Mutating a minibinder against a DUF4357 domain-containing protein from Paenibacillaceae

Target sequence: MLTIKAKLKPAPQSNLTANIFLNDATGVYDSSAGIYERVVLLPGSILAKHDTKGWIYRDLESLVRSEHVEKIGNQYKVLKPIVGSTSGTAAAVLGEGVVPNGFDEWKLATGKSINESGER

Starting binder sequence: MPRAVRALLGTSDPEHQREILALLGPEFAGLPMSREEMRAVIAIIRSLPPDPDFARIARALERRLAQ

Co-folded model of the target and the binder:
Amino acid sequence: MLTIKAKLKPAPQSNLTANIFLNDATGVYDSSAGIYERVVLLPGSILAKHDTKGWIYRDLESLVRSEHVEKIGNQYKVLKPIVGSTSGTAAAVLGEGVVPNGFDEWKLATGKSINESGER
Amino acid sequence: MPRAVRALLGTSDPEHQREILALLGPEFAGLPMSREEMRAVIAIIRSLPPDPDFARIARALERRLAQ
């Protein structure tokens, strides 16, 4: 059986300092990580509502069951570090049916995107 | 046209293309697309570094085109 990697999954435990920001979410961007492990979403991050047929919904519900994420009303709050791609994590934060370009959406502390900073 | 197809065809950024394909996974092959759109998606997949999951999407689209 062919398996597509999870879009969001538990991150390895580590003490990480946020270097990217998007809405009420904070993360750690690592350009050297593989495409599916590029951004760690940090505890306290708020993720948007996702359609029950949406691409990320299954991963979020699995993370609720594993207590990495807490469902609060129509949003999610990250309790333990979770990881995904640059655009997949941006989609989780934004809650759109559109797959955003995370390299444009995630902002460094300077206010520049990953693309604008040259950090990609 | 599904938003995912529009997003994929509307970006020239290879990393963004890979992330869209990865996010949708095998469901991408079943999305409503014209024949021209299916050929464009296959061409995008072929332009990317090899990935067995994306190759499966391309093969499924090739099967749809053969019908």

All structures and binding outcomes described here were computed, not measured.

1. The starting binder was the first template, the design to beat. It was mutated from H to Y at position 16, in helix 2, where H16 lay against target P100 and N101 and hydrogen-bonded to N101 and the backbone of V99 through N101. The mutant was predicted to bind better and became the template. Y16 kept the packing and the V99 bond, although the bonds to P100 and N101 disappeared, as did one from binder D13 to N101. The larger ring may have covered this loop better.

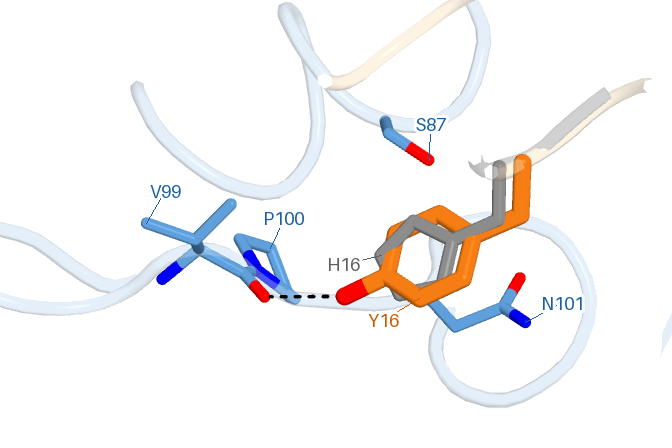
H to Y at position 16, with the old side chain gray, the new one orange, and target S87, V99, P100 and N101 blue. These views use one predicted model apiece and draw its polar contacts as dashes; the text follows the consensus of the predictions, so the two can differ.

2. This trial combined E to G at position 19 with A to S at position 22. E19 had nestled among target I35, S85, T86, S87 and F103, hydrogen-bonding to T86 and S87, while A22 touched target Y36. The pair was predicted to be very harmful, and no reliable complex emerged. Glycine removes the side chain and loosens helices, a likely cause, though A22 changed too.

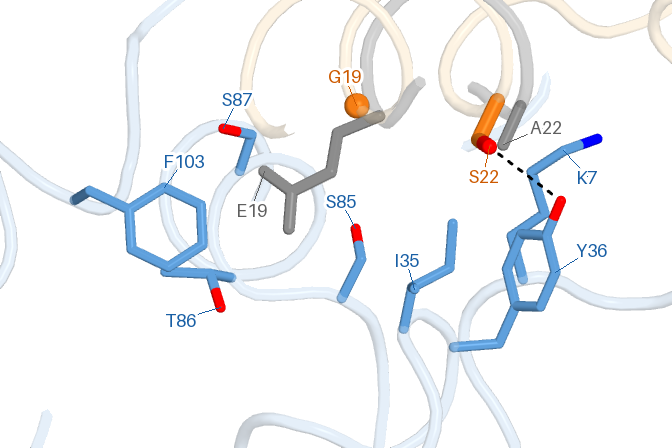
E to G at position 19 and A to S at position 22, near target Y36, S85, T86 and S87.

3. The mutations were D to S at position 13 and L to E at position 24. D13, in a loop, had formed a salt bridge with target R120, and L24 rested on target W55. A much weaker binder was expected, and its placement was uncertain. Losing the charge pair or putting a carboxylate beside tryptophan could each have been responsible.

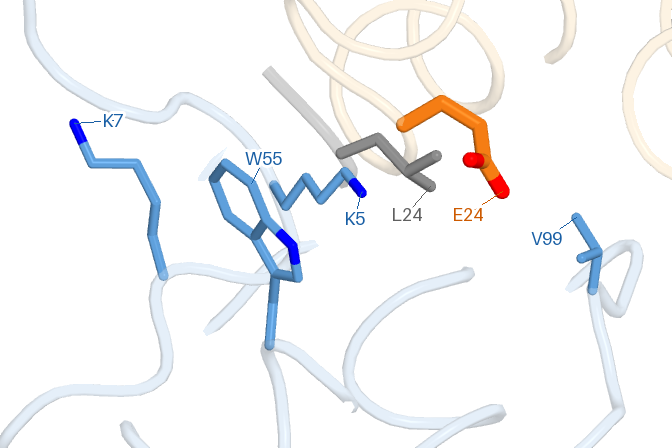
L to E at position 24, near target K7, W55 and V99.

4. E to W at position 15 accompanied L to Y at position 23. E15 had bridged to target R38 and R120 and touched F103; L23 lay against target W55 and I56. The complex was predicted to be strongly destabilized. W15 touched F103 and R120 but could not form salt bridges. Y23 exchanged I56 for target K7, and binder I20 left target V99. Aromatic bulk apparently did not replace the lost interactions.

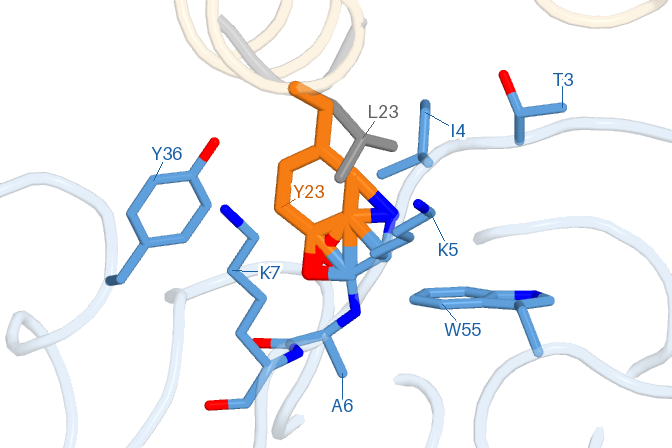
L to Y at position 23, with the old binder laid onto the new pose, near target K7, Y36 and W55.

5. R to M at position 3 was paired with L to E at position 23. R3, in helix 1, had touched target G97 and hydrogen-bonded to its backbone, while L23 contacted target W55 and I56. This design was far inferior by the score. M3 still touched G97 but lost the bond. E23 met target W55 and G88 and bonded to S85, giving up I56, and binder R18 came near the like-charged target R38. A charge in leucine's nonpolar site was plausibly costly.

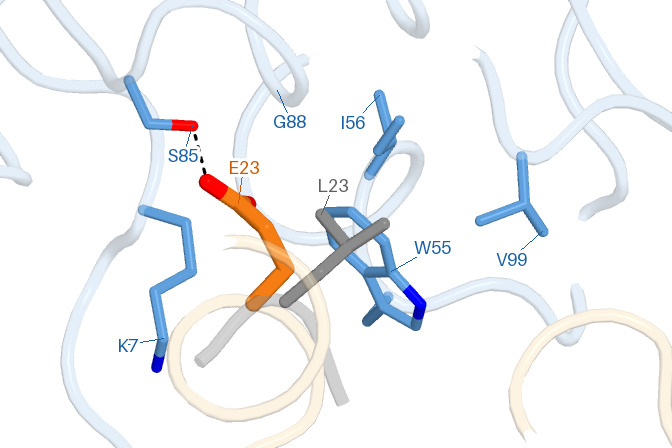
L to E at position 23, among target W55, I56, S85 and G88.

6. The same sites received R to Y at position 3 and L to Q at position 23, replacing the side chains that met target G97 and target W55 and I56, respectively. Binding was predicted to be much worse, with no dependable pose. Glutamine is neutral but polar, so it may also have suited the site poorly, although the loss of R3 confounded the comparison.

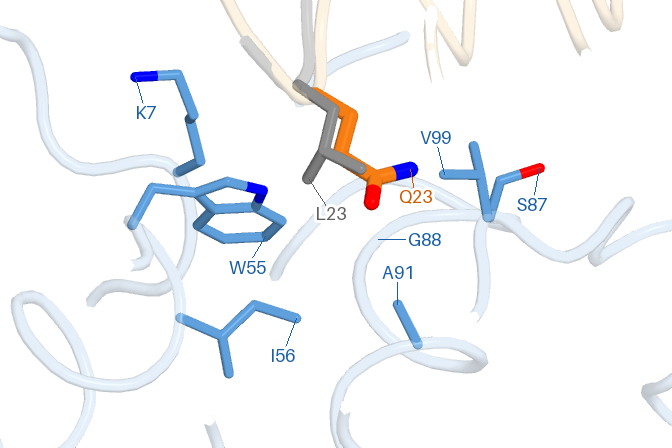
L to Q at position 23, near target W55, I56 and V99.

7. Here E to D at position 15 came with E to W at position 27. E15 had paired with target R38 and R120, whereas E27, in helix 3, had no lasting contact. The mutations were predicted to be harmful. D15 kept target F103 and R120 but lost R38, and W27 only grazed target I4. The shorter acid probably could not span both arginines.

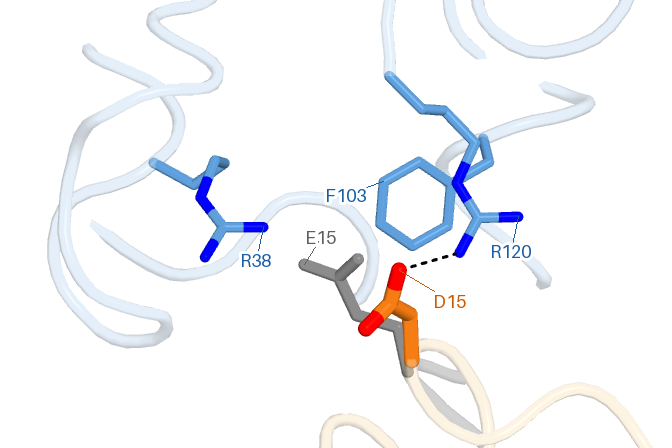
E to D at position 15, beside target R38, F103 and R120.

8. This trial made A to K at position 4 and Y to M at position 16. A4 had just brushed target V99, while Y16 bonded to its backbone and covered target P100 and N101. The mutant was expected to be a far weaker binder and could not be placed reliably. Methionine lacks tyrosine's ring and hydroxyl, and lysine might have crowded helix 1 against the target.

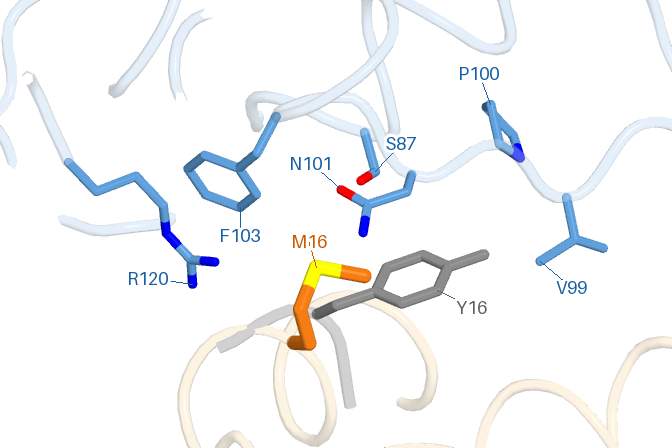
Y to M at position 16, near target V99, P100 and N101.

9. R to M at position 3 was combined with D to N at position 53. R3 had bonded to target G97, and D53, in helix 5, formed a salt bridge with target K5. Together the mutations were predicted to destabilize the complex greatly, and its geometry was unresolved. Each removed a charged group that had engaged the target, so either could have mattered.

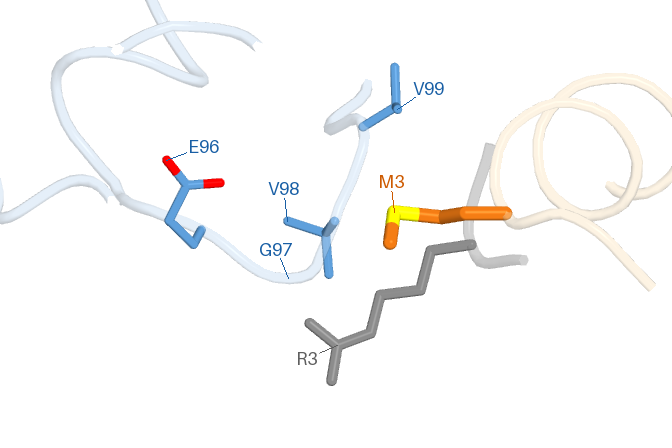
R to M at position 3, near target G97, V98 and V99.

10. The next mutations were Y to N at position 16, which had faced target V99 through N101, and E to P at position 27, which had no consistent partner. They were predicted to be severely harmful, and no trustworthy pose resulted. Asparagine offers little packing surface, while proline could have distorted helix 3.

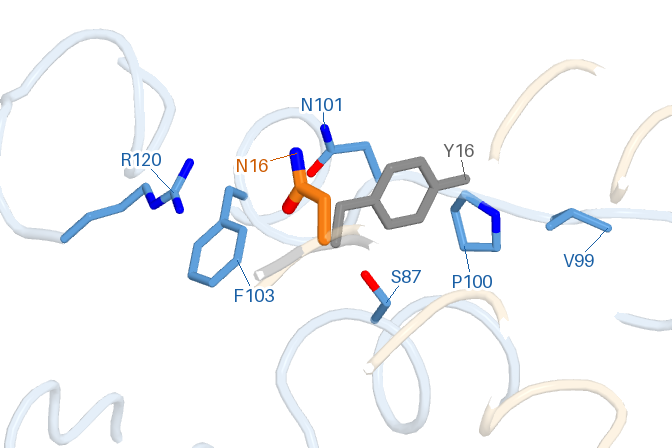
Y to N at position 16, beside target V99, P100 and N101.

11. Y to W at position 16 was tried with D to K at position 53. Y16 had rested on target P100 and N101, and D53 had paired with target K5. The design was predicted to bind far worse, and its position on the target was unclear. Tryptophan may have been too large, or the reversed charge may have repelled K5.

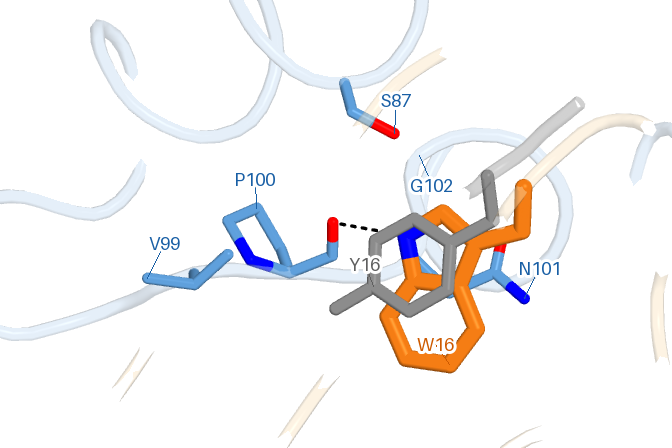
Y to W at position 16, near target S87, V99, P100 and N101.

12. L to E at position 23 was made alone, replacing the leucine against target W55 and I56. It was predicted to be very harmful. E23 kept W55 and bonded to target S85 but lost I56. The pose shifted, separating binder R18, I20 and L24 from target I35, V99 and W55, respectively. New hydrogen bonds apparently could not repay the lost packing, and this mutation could by itself have explained trial 5.

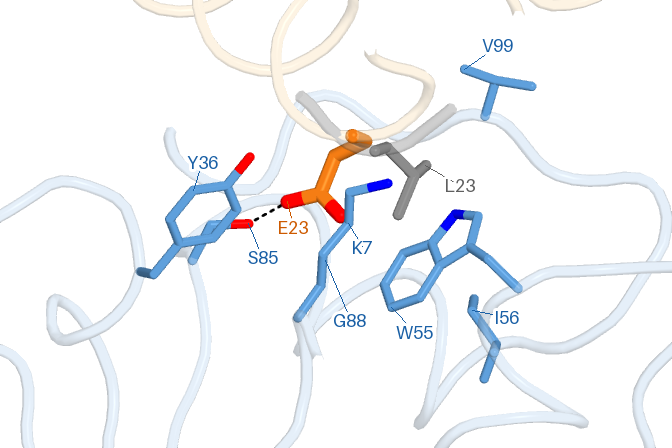
L to E at position 23, with target W55, I56, S85 and V99.

13. L to T at position 24 was joined by F to H at position 54. L24 had leaned on target W55, while F54, in helix 5, made no persistent target contact. The pair was predicted to be helpful and gave the new template. T24 still touched W55, H54 stayed clear of the target, and binder Y16 gained a bond to the target P100 backbone. A smaller residue at 24 may have eased the fit, but neither mutation was tested alone.

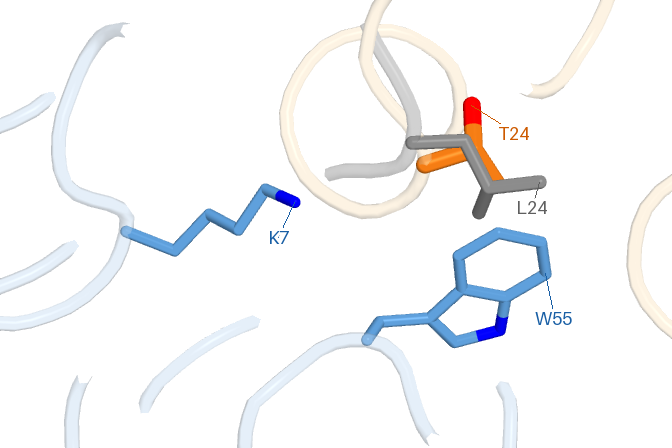
L to T at position 24, beside target K7 and W55.

14. This trial introduced E to G at position 15 and I to A at position 20. E15 had engaged target R38, F103 and R120, and I20 touched target V99. A much weaker binder was expected, and no convincing complex was found. Removing both salt bridges was a likely cost, possibly compounded by reduced packing and a more flexible helix.

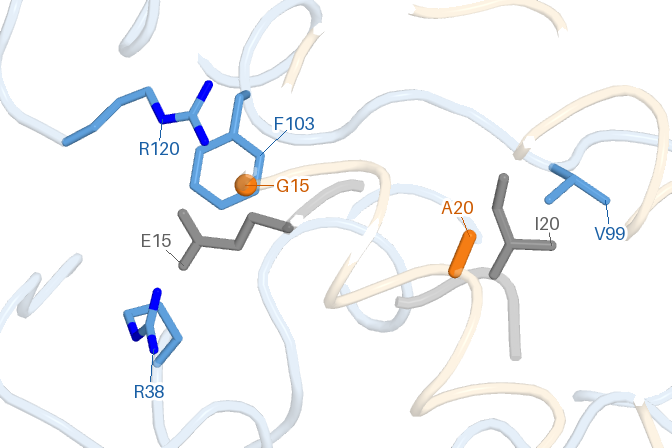
E to G at position 15 and I to A at position 20, near target R38, V99, F103 and R120.

15. Y to H at position 16 was combined with R to W at position 18. Y16 had bonded to the backbone of target V99 and P100, and R18 lay on target I35. The result was far inferior by the score. H16 and binder D13 regained their bonds to target N101, and W18 touched I35, but binder E19 lost packing with target T86 and F103. As in trial 1, extra bonds around histidine did not mean better predicted binding, and the bulky W18 may have added to the loss.

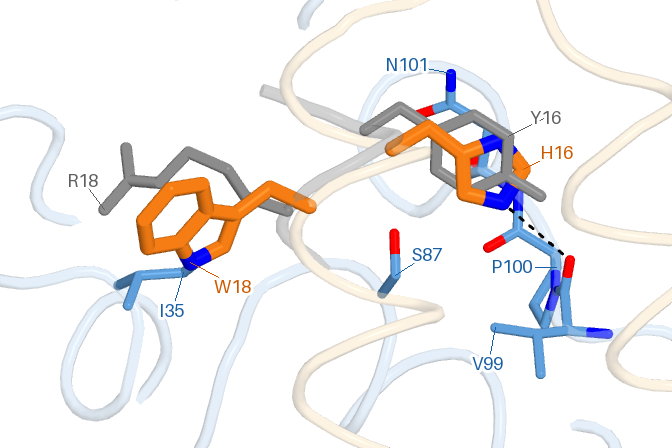
Y to H at position 16 and R to W at position 18, with target I35, V99, P100 and N101.

16. R to Q at position 18 was made with T to P at position 24, where the old residues had touched target I35 and W55, respectively. The mutations were predicted to stabilize the complex and were retained. Both contacts persisted. Binder A4 gained W55 and E15 gained I35, while binder E19 left I35 and I20 left target V99. Glutamine may have relieved repulsion near target R38, and proline, late in helix 2, may have suited the tryptophan ring; their contributions were not separated.

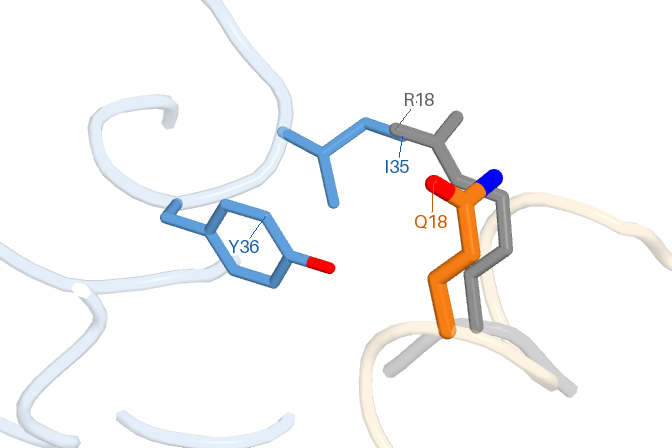
R to Q at position 18, beside target I35 and Y36.

Trial 16 gave the best design, carrying Y16, Q18, P24 and H54. It was predicted to bind far better than the starting binder, with a confidently modelled interface.

Final binder sequence: MPRAVRALLGTSDPEYQQEILALPGPEFAGLPMSREEMRAVIAIIRSLPPDPDHARIARALERRLAQ

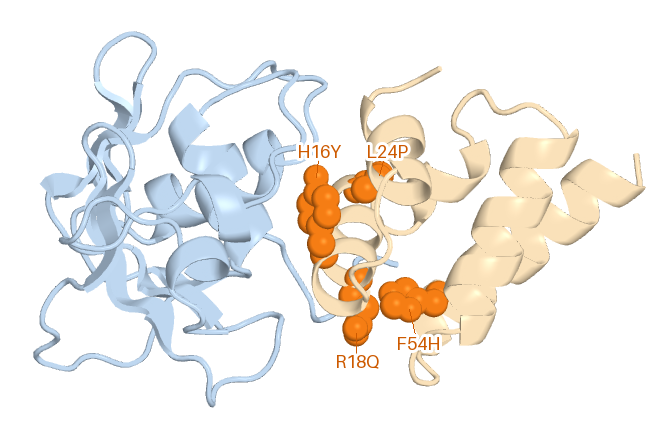
The final complex, with the target pale blue, the binder pale orange, and side chains that differ from the start as orange spheres.

The predictions favored an interface carried by binder helix 2. They preferred tyrosine to histidine at position 16, against target V99 through N101, and leucine at 23, against target W55, I56 and V99. Glutamate at 15 reached both target R38 and R120, and glutamate at 19 hydrogen-bonded to target T86 and S87. The best design also had neutral glutamine at 18 beside target I35 and compact proline at 24 on W55. At the edges, it kept binder R3, D13 and D53, facing target G97, R120 and K5.

The clearest change to avoid was an acid at position 23. On the evidence of paired mutations only, the predictions also disfavored glutamine or tyrosine at 23, methionine, asparagine or tryptophan at 16, an acid at 24, shortening or removing the glutamates at 15 and 19, and giving up the charges at the edges.